# Mutations at the interface between an antibody Fv and an integron gene cassette protein

The starting design was an antibody Fv modelled against an integron gene cassette protein from Xanthomonadaceae, with its heavy-chain loops gathered around the target's N-terminal segment. All structures and outcomes came from computation, and none from experiment.

Target sequence: MAMEKLSAYEQRAIEAIAASDPQRDVILAQLATGKCASRDYTGVGLYTNLAVDPSAALLDEARWKIEDMPKGHAEHPELPDGAGLILWVKDGYISCLESYTYEGSWPQDESLFRLAT

Starting design: VH: EVQLVESGGGLVQPGGSLKLSCAASGFDFSDYEINWVRQAPGKGLEWVARIESPAFDYDTYYADSVKDRFTISRDDSKNTAYLQMNNLKTEDTAVYYCARQPDFVGSGLDYWGQGTLVTVSS VL: QTVVTQEPSLTVSPGGTVTLTCGSSTGAVGDDYPPNWVQQKPGQAPRGLIGSTDYRLSGTPARFSGSLLGGKAALTLSGVQPEDEAEYYCLLDNETYVVFGGGTKLTVL

The predicted pose of the binder on its target:
């Protein structure tokens, strides 16, 4: 199985999203088992598809309304308006980190992202 | 409580062999990489070897100074990592630490054991 | 081949601020190797302090902050406490090998 490690950016992005979410501890427990199944670069964003241990505790999706879904924001020196972050959940597991620029192209050097909590 | 305990150190003559163990508890061992790092008396830290988690096929990496003499391994059913050290030299004298590393890029060596002393002396 | 360079020693007064730096012989830090920081107090085993440039590892006090500064990794201690007297190691990790710096001995006087 050709899983990849999460990047430092992806790890920190999900931790930042979790920090302000009421289900923080469950997100972090799942993240500890998280692997990258694939990455889809769009030119203005990145979809990181996640796999987590199926024995991990489940998130309660009913606790979020659509406007309350786990999300965040990241800053980058090449992005004047930063990037938006959405953590998608499927069947109680974190399933995808969506990252998108508000303006400009997806940066080459992801190590320069700064995550706000 | 996350804990790593090294054992198997001791006094050995040059050319000898030792096998170190790193017993882990308090976390899911199979989710983590394991590193061996050594510290010669009065000196700084020197990385020795890494073994990946099962998700990354237990791939191994070594410092040039120990390559072909040392072998890192792990037995996840026993929550234990090992360092087989062959053809030991006096410059291998050090305290040997094991440290775990979360399984993402750039994650850092978050928890360390207390170390086990290896002395190589004629 | 890569050499990681740190100040050999630094001194700071309690309550003061100090910045430790970490440079690489092969170029700017942050492009090739994520910088990490390890603390070792006298007579103790090391502990992880900072991962991924600026991420505080478990148990790391908020007075420790990591950053990139002028092509080097930087560890800043603000409001230094006597228990911060320790040796601080920087390391660079490219997934296939790890290089430690020589360590900075921080004295709190």
């Amino acid at each position: 199985m050709a899983m990849e490690k999460l990047s430092a950016y992806e790890q920190r992005a999900i931790e930042a999203i979790a920090a302000s979410d009421p289900q923080r501890d469950v997100i972090l427990a799942q993240l500890a088992t998280g692997k990258c199944a694939s990455r889809d670069y769009t030119g203005v964003g990145l979809y990181t598809n996640l796999a987590v241990d199926p024995s991990a505790a489940l998130l309660d999706e009913a606790r979020w309304k659509i406007e309350d879904m786990p999300k965040g924001h990241a800053e980058h020196p090449e992005l004047p308006d930063g990037a938006g972050l959405i953590l998608w959940v499927k069947d109680g597991y974190i399933s995808c980190l969506e990252s998108y620029t508000y303006e400009g192209s997806w940066p080459q050097d992801e190590s320069l992202f700064r995550l706000a909590t | 409580e996350v804990q790593l305990v090294e054992s198997g150190g001791g006094l050995v003559q040059p050319g000898g062999s030792l096998k170190l163990s790193c017993a882990a508890s308090g976390f899911d061992f199979s989710d983590y990489e394991i590193n061996w790092v050594r510290q010669a008396p009065g000196k700084g830290l020197e990385w020795v070897a890494r073994i990946e988690s099962p998700a990354f096929d237990y791939d191994t990496y070594y410092a040039d100074s120990v390559k072909d003499r040392f072998t890192i391994s792990r037995d996840d059913s026993k929550n234990t990592a090992y360092l087989q050290m062959n053809n030991l030299k006096t410059e291998d004298t050090a305290v040997y630490y094991c440290a775990r590393q979360p399984d993402f890029v750039g994650s850092g060596l978050d928890y360390w054991g207390q170390g086990t002393l290896v002395t190589v002396s004629s | 081949q890569t050499v990681v360079t740190q100040e050999p020693s630094l001194t700071v007064s309690p309550g003061g601020t100090v910045t430790l730096t970490c440079g690489s012989s092969t170029g700017a830090v942050g492009d090739d190797y994520p910088p990490n920081w390890v603390q070792q107090k006298p007579g103790q085993a090391p502990r992880g302090l900072i991962g991924s440039t600026d991420y505080r590892l478990s148990g790391t006090p908020a007075r420790f902050s990591g950053s990139l500064l002028g092509g080097k990794a930087a560890l800043t201690l603000s409001g230094v406490q006597p228990e911060d007297e320790a040796e601080y190691y920087c390391l660079l990790d490219n997934e296939t090998y790890v290089v430690f710096g020589g360590g900075t001995k921080l004295t709190v006087l």

Binder residues carry the prefix H: (heavy) or L: (light), whereas target residues have none. Numbering is sequential along each chain.

H:E33 and H:E52 formed salt bridges with K5, and H:D103 with K35. H:F56 lay against M3, E4, K5 and K35, with H:A55 also resting on K35. In CDR-H3, H:F104 and H:V105 followed the target's N-terminal loop into a helix. On the light chain, L:D54 and L:Y55 met the helical R12, the backbone of L:G30 hydrogen-bonded to S111, and L:D31 sat near D109.

## H:F56Y

The complex bearing H:F56Y was predicted to be looser than that of the starting design, which remained the working design. The CDR-H2 phenylalanine had fitted between the M3–K5 loop and the strand residue K35. The mutant could not be placed reliably, so it was only an inference that this site had no room or partner for a hydroxyl.

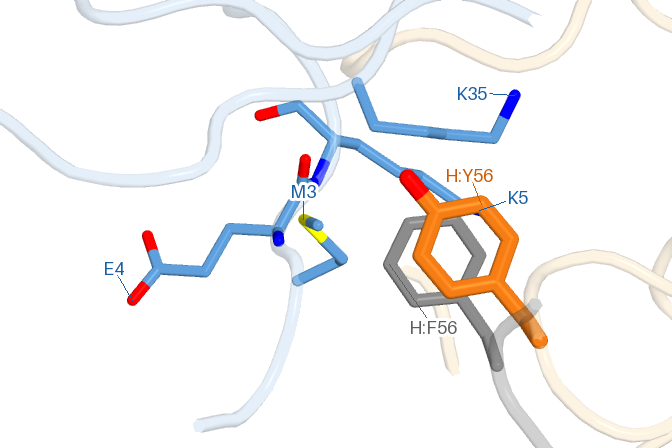
H:F56Y, with the old side chain in gray, the new one in orange and target residues M3, E4, K5 and K35 in blue. Here and below, any dashes link polar atoms that lie close in one sampled model; the discussion ignores those that don't recur across predictions.

## L:D31G

The L:D31G mutant was judged better in predicted binding and became the working design. The CDR-L1 aspartate had placed a negative charge close to D109, whereas glycine only grazed D109 and S111. Relief of charge repulsion was the likeliest explanation.

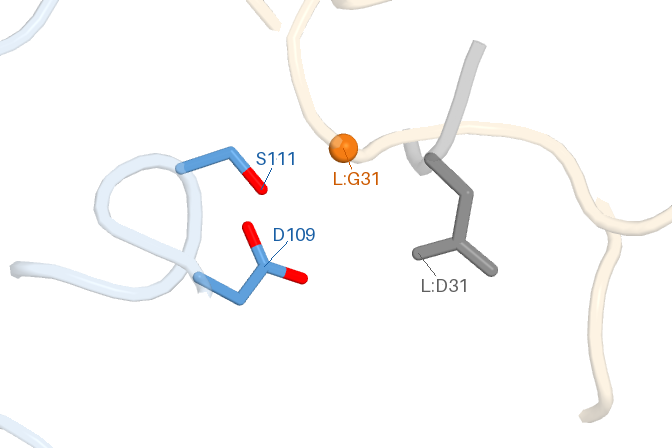
L:D31G beside target residues D109 and S111.

## H:F104L

H:F104L was read as a large loss in predicted affinity and was set aside. The phenylalanine had covered L6, A8 and Q11 where loop meets helix, and leucine yielded no dependable binding geometry. A smaller, branched side chain presumably could not replace the broad face of the ring.

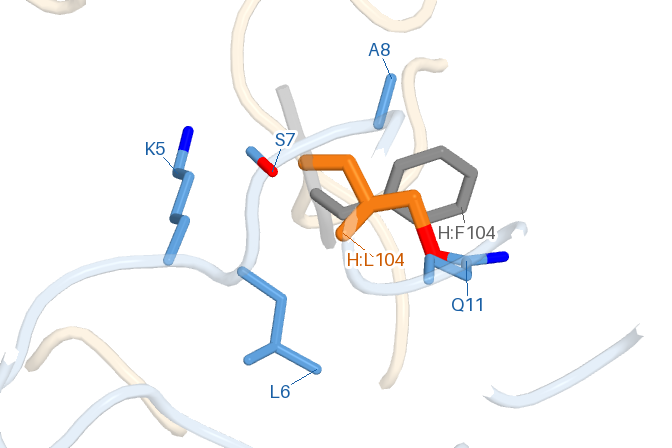
H:F104L with target residues K5, L6, S7, A8 and Q11.

## L:D54E

With L:D54E, the modelled hold on the target was essentially unchanged, and aspartate was retained. This CDR-L2 residue had formed salt bridges with R12 and R114 in the working design. The longer glutamate paired with R114 alone, while L:S52 gained a hydrogen bond to R12 that may have compensated.

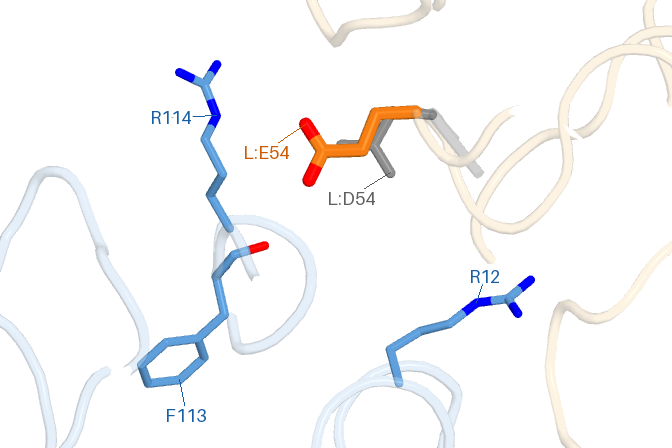
L:D54E with target residues R12, F113 and R114.

## L:G31H + L:S52L

For the binder carrying L:G31H + L:S52L, the computed association was strongly disfavored, and neither mutation was kept. L:G31 had lightly touched D109 and S111, as L:S52 had A8 and R12. Larger side chains may have crowded these sites, but the mutant's placement was uncertain and the two effects could not be separated.

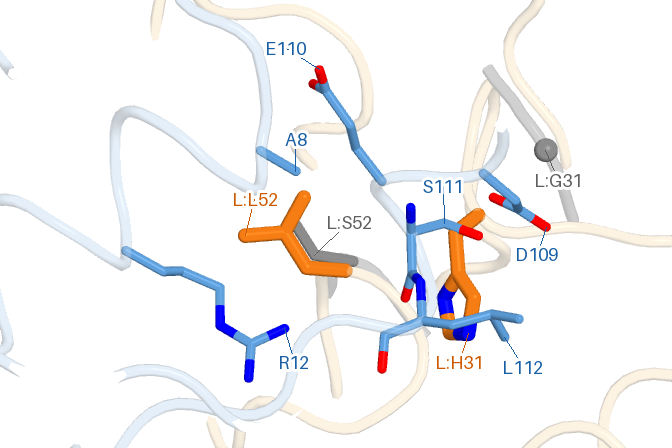
L:G31H + L:S52L laid onto the earlier design's pose, with target residues A8, R12 and D109 to L112.

## L:Y55G

The complex bearing L:Y55G was expected to be about as tight as that of the working design, which kept its tyrosine. The ring had rested on R12 and T117, whereas glycine scarcely reached R12. A backbone hydrogen bond appeared between L:G31 and S111, so the lost packing was probably either minor or offset.

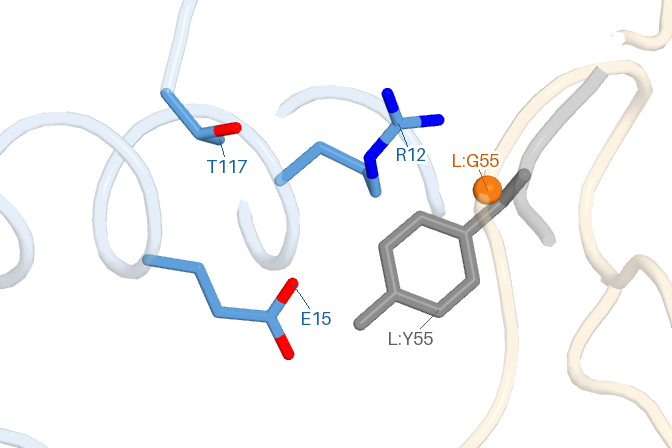
L:Y55G with target residues R12, E15 and T117.

## H:E33W + H:F56G

Against the working design, H:E33W + H:F56G was judged far worse in predicted binding and was discarded. It removed both the CDR-H1 carboxylate that paired with K5 and the ring lying on E4, K5 and K35, and no trustworthy arrangement emerged. Depriving K5 of two partners was a plausible cause, although each mutation's share was unknown.

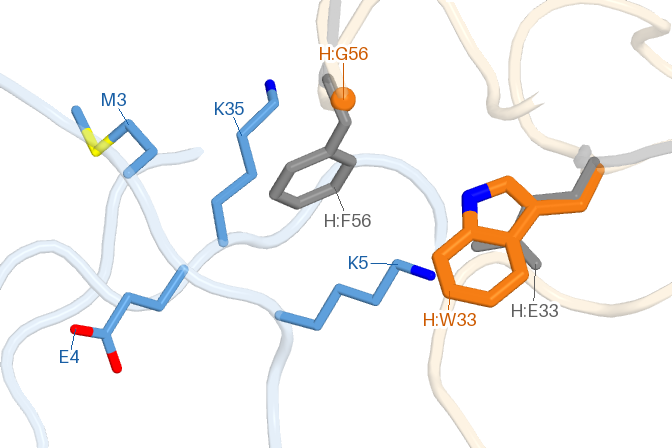
H:E33W + H:F56G superimposed on the earlier design's pose, with target residues M3, E4, K5 and K35.

## L:G30D

The predictions pointed to a loss in affinity for L:G30D, and glycine stayed. L:G30 had brushed S111, whereas aspartate made no lasting contact, and elsewhere H:A55 gained a backbone hydrogen bond to K35. These contacts did not explain the loss. CDR-L1 may have needed glycine's flexibility, or poorly tolerated another acid facing the loop that bears D109.

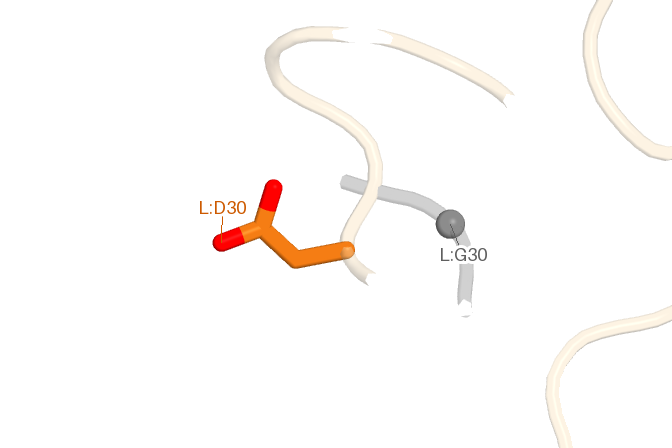
L:G30D, with no target residue near enough to be drawn.

## H:V105T + L:E95N

With H:V105T + L:E95N, the predicted hold tightened, and both mutations entered the working design. Threonine preserved the backbone-to-backbone hydrogen bonds with L6 and A8 but lost valine's packing against K5. In CDR-L3, asparagine only skimmed K5, as glutamate had. Threonine's valine-like branching probably helped maintain the backbone pairing, but the contacts did not account for the gain, and neither mutation could be credited alone.

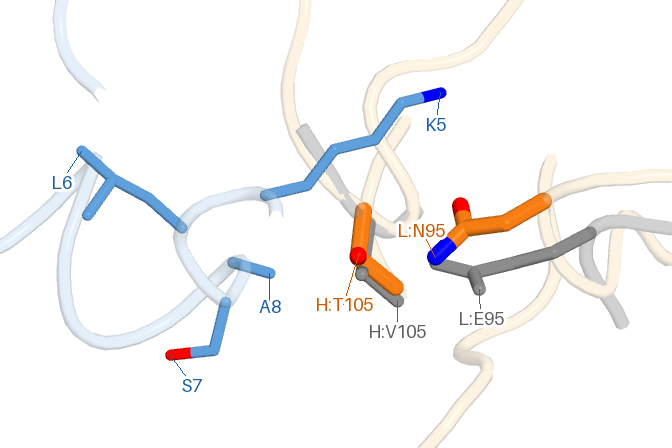
H:V105T + L:E95N with target residues K5, L6, S7 and A8.

## H:F104S

For the binder carrying H:F104S, the modelled association was heavily disfavored, and the mutation was dropped. Small, polar serine offered little to replace the ring on L6, A8 and Q11, and the mutant's position remained unresolved. Together with the leucine mutant, this suggested a need for a large aromatic surface.

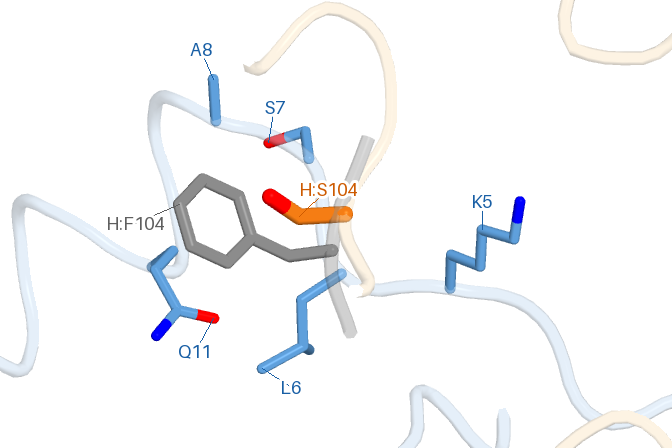
H:F104S with target residues K5, L6, S7, A8 and Q11.

## H:F56Q

The complex bearing H:F56Q was predicted to be much looser, so phenylalanine was kept. Its packing on E4, K5 and K35 gave way to a complex that could not be modelled with confidence. Lysines have long hydrocarbon stems beneath their charged tips, and a preference of these stems for a nonpolar ring would fit both the tyrosine and glutamine results.

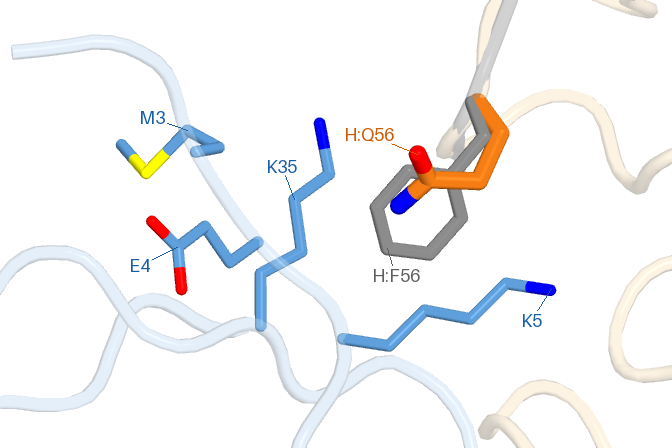
H:F56Q laid onto the earlier design's pose, with target residues M3, E4, K5 and K35.

## L:N95S

The L:N95S mutant was judged worse than the working design in computed binding and was not adopted. The shorter serine lost asparagine's glancing contact with K5, while L:D54 gained a salt bridge with R114. The position evidently mattered, although so faint a contact did not explain why.

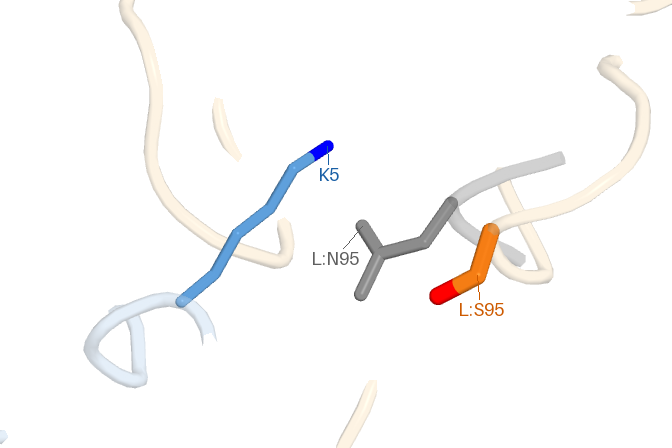
L:N95S beside target residue K5.

## H:T105P

H:T105P amounted to a large loss in expected affinity, and threonine was retained. Its backbone had hydrogen-bonded to those of L6 and A8, whereas the mutant found no convincing fit. Proline lacks an amide hydrogen and restricts the backbone, so it probably disrupted this pairing.

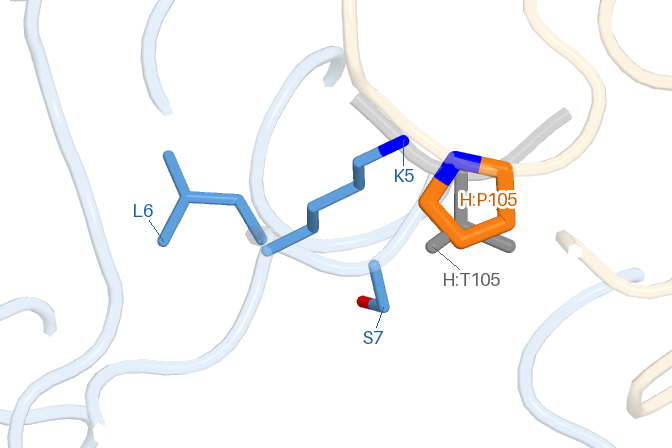
H:T105P with target residues K5, L6 and S7.

## L:D54T + L:N95T

With L:D54T + L:N95T, the modelled hold loosened greatly, and the pair was rejected. In this working design, L:D54 had no persistent target contact and L:N95 only just reached K5. The mutant could not be positioned reliably, and these sparse contacts explained neither the size of the loss nor which mutation caused it.

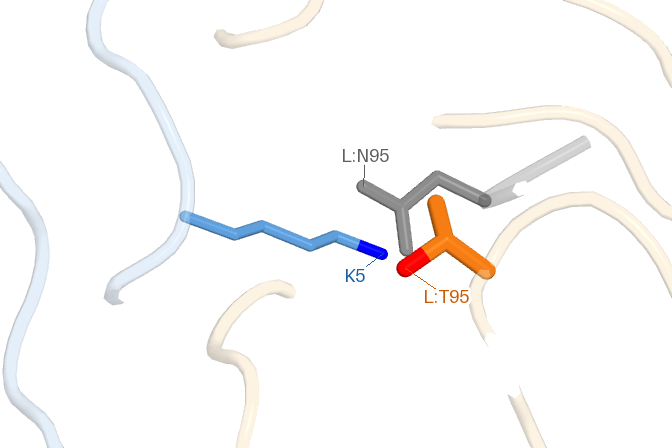
The L:N95T mutation beside target residue K5.

## H:P54K

For the binder carrying H:P54K, the predicted association was favored over the working design, and the mutation was kept. The CDR-H2 proline had made no stable contact, whereas lysine came just within reach of D53. A weak attraction between opposite charges may have contributed, as may freeing the backbone next to H:A55 and H:F56.

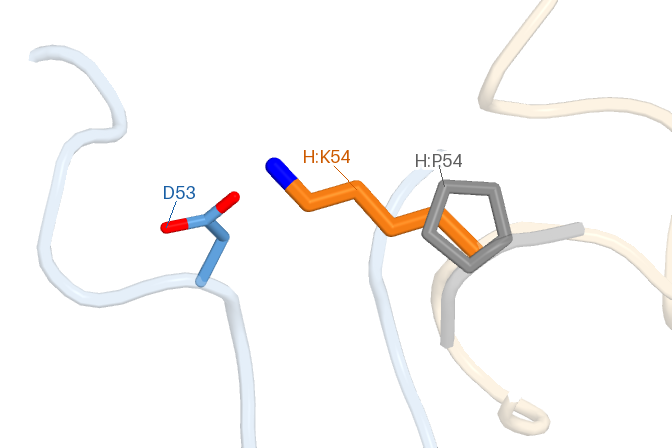
H:P54K beside target residue D53.

## The design carrying H:P54K + H:V105T + L:D31G + L:E95N

The best design overall combined these four mutations and was predicted to bind far better than the starting design.

Final design: VH: EVQLVESGGGLVQPGGSLKLSCAASGFDFSDYEINWVRQAPGKGLEWVARIESKAFDYDTYYADSVKDRFTISRDDSKNTAYLQMNNLKTEDTAVYYCARQPDFTGSGLDYWGQGTLVTVSS VL: QTVVTQEPSLTVSPGGTVTLTCGSSTGAVGGDYPPNWVQQKPGQAPRGLIGSTDYRLSGTPARFSGSLLGGKAALTLSGVQPEDEAEYYCLLDNNTYVVFGGGTKLTVL

Its interface was modelled with moderate confidence. K5 remained paired with H:E33 and H:E52, although the like-charged H:R50 lay close by. H:A55 rested on K35 and hydrogen-bonded to it through the backbone, while H:F56, H:F104 and H:T105 kept their contacts. On the light chain, L:P34 lay against S111 and L:Y55 against R12.

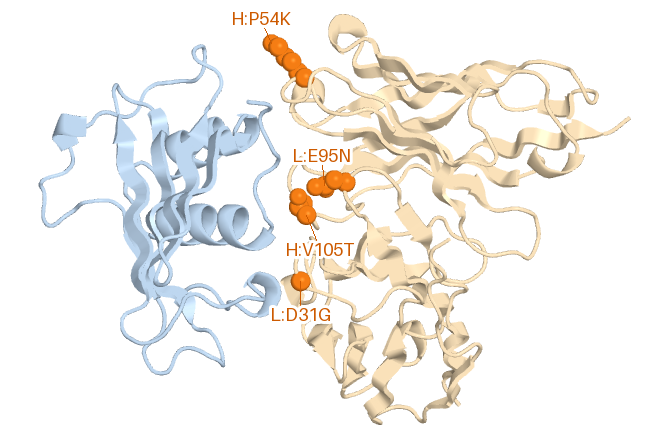
The whole final complex, with the target in pale blue, the binder in pale orange and side chains that differ from the start as orange spheres.

Overall, the predictions favored a binder that gripped the target's N-terminal segment through its heavy chain. They favored phenylalanine at H:56 against E4, K5 and K35, phenylalanine at H:104 over L6, A8 and Q11, and a residue at H:105, such as threonine, whose backbone could pair with L6 and A8. Acids at H:33 and H:52 complemented K5, although neither was tested alone. At the margins, they favored lysine at H:54, glycine at L:30 and L:31, and asparagine over serine at L:95, while tolerating glutamate at L:54 and glycine at L:55. They disfavored smaller or more polar replacements for the two phenylalanines, proline at H:105, and aspartate at L:30 or L:31.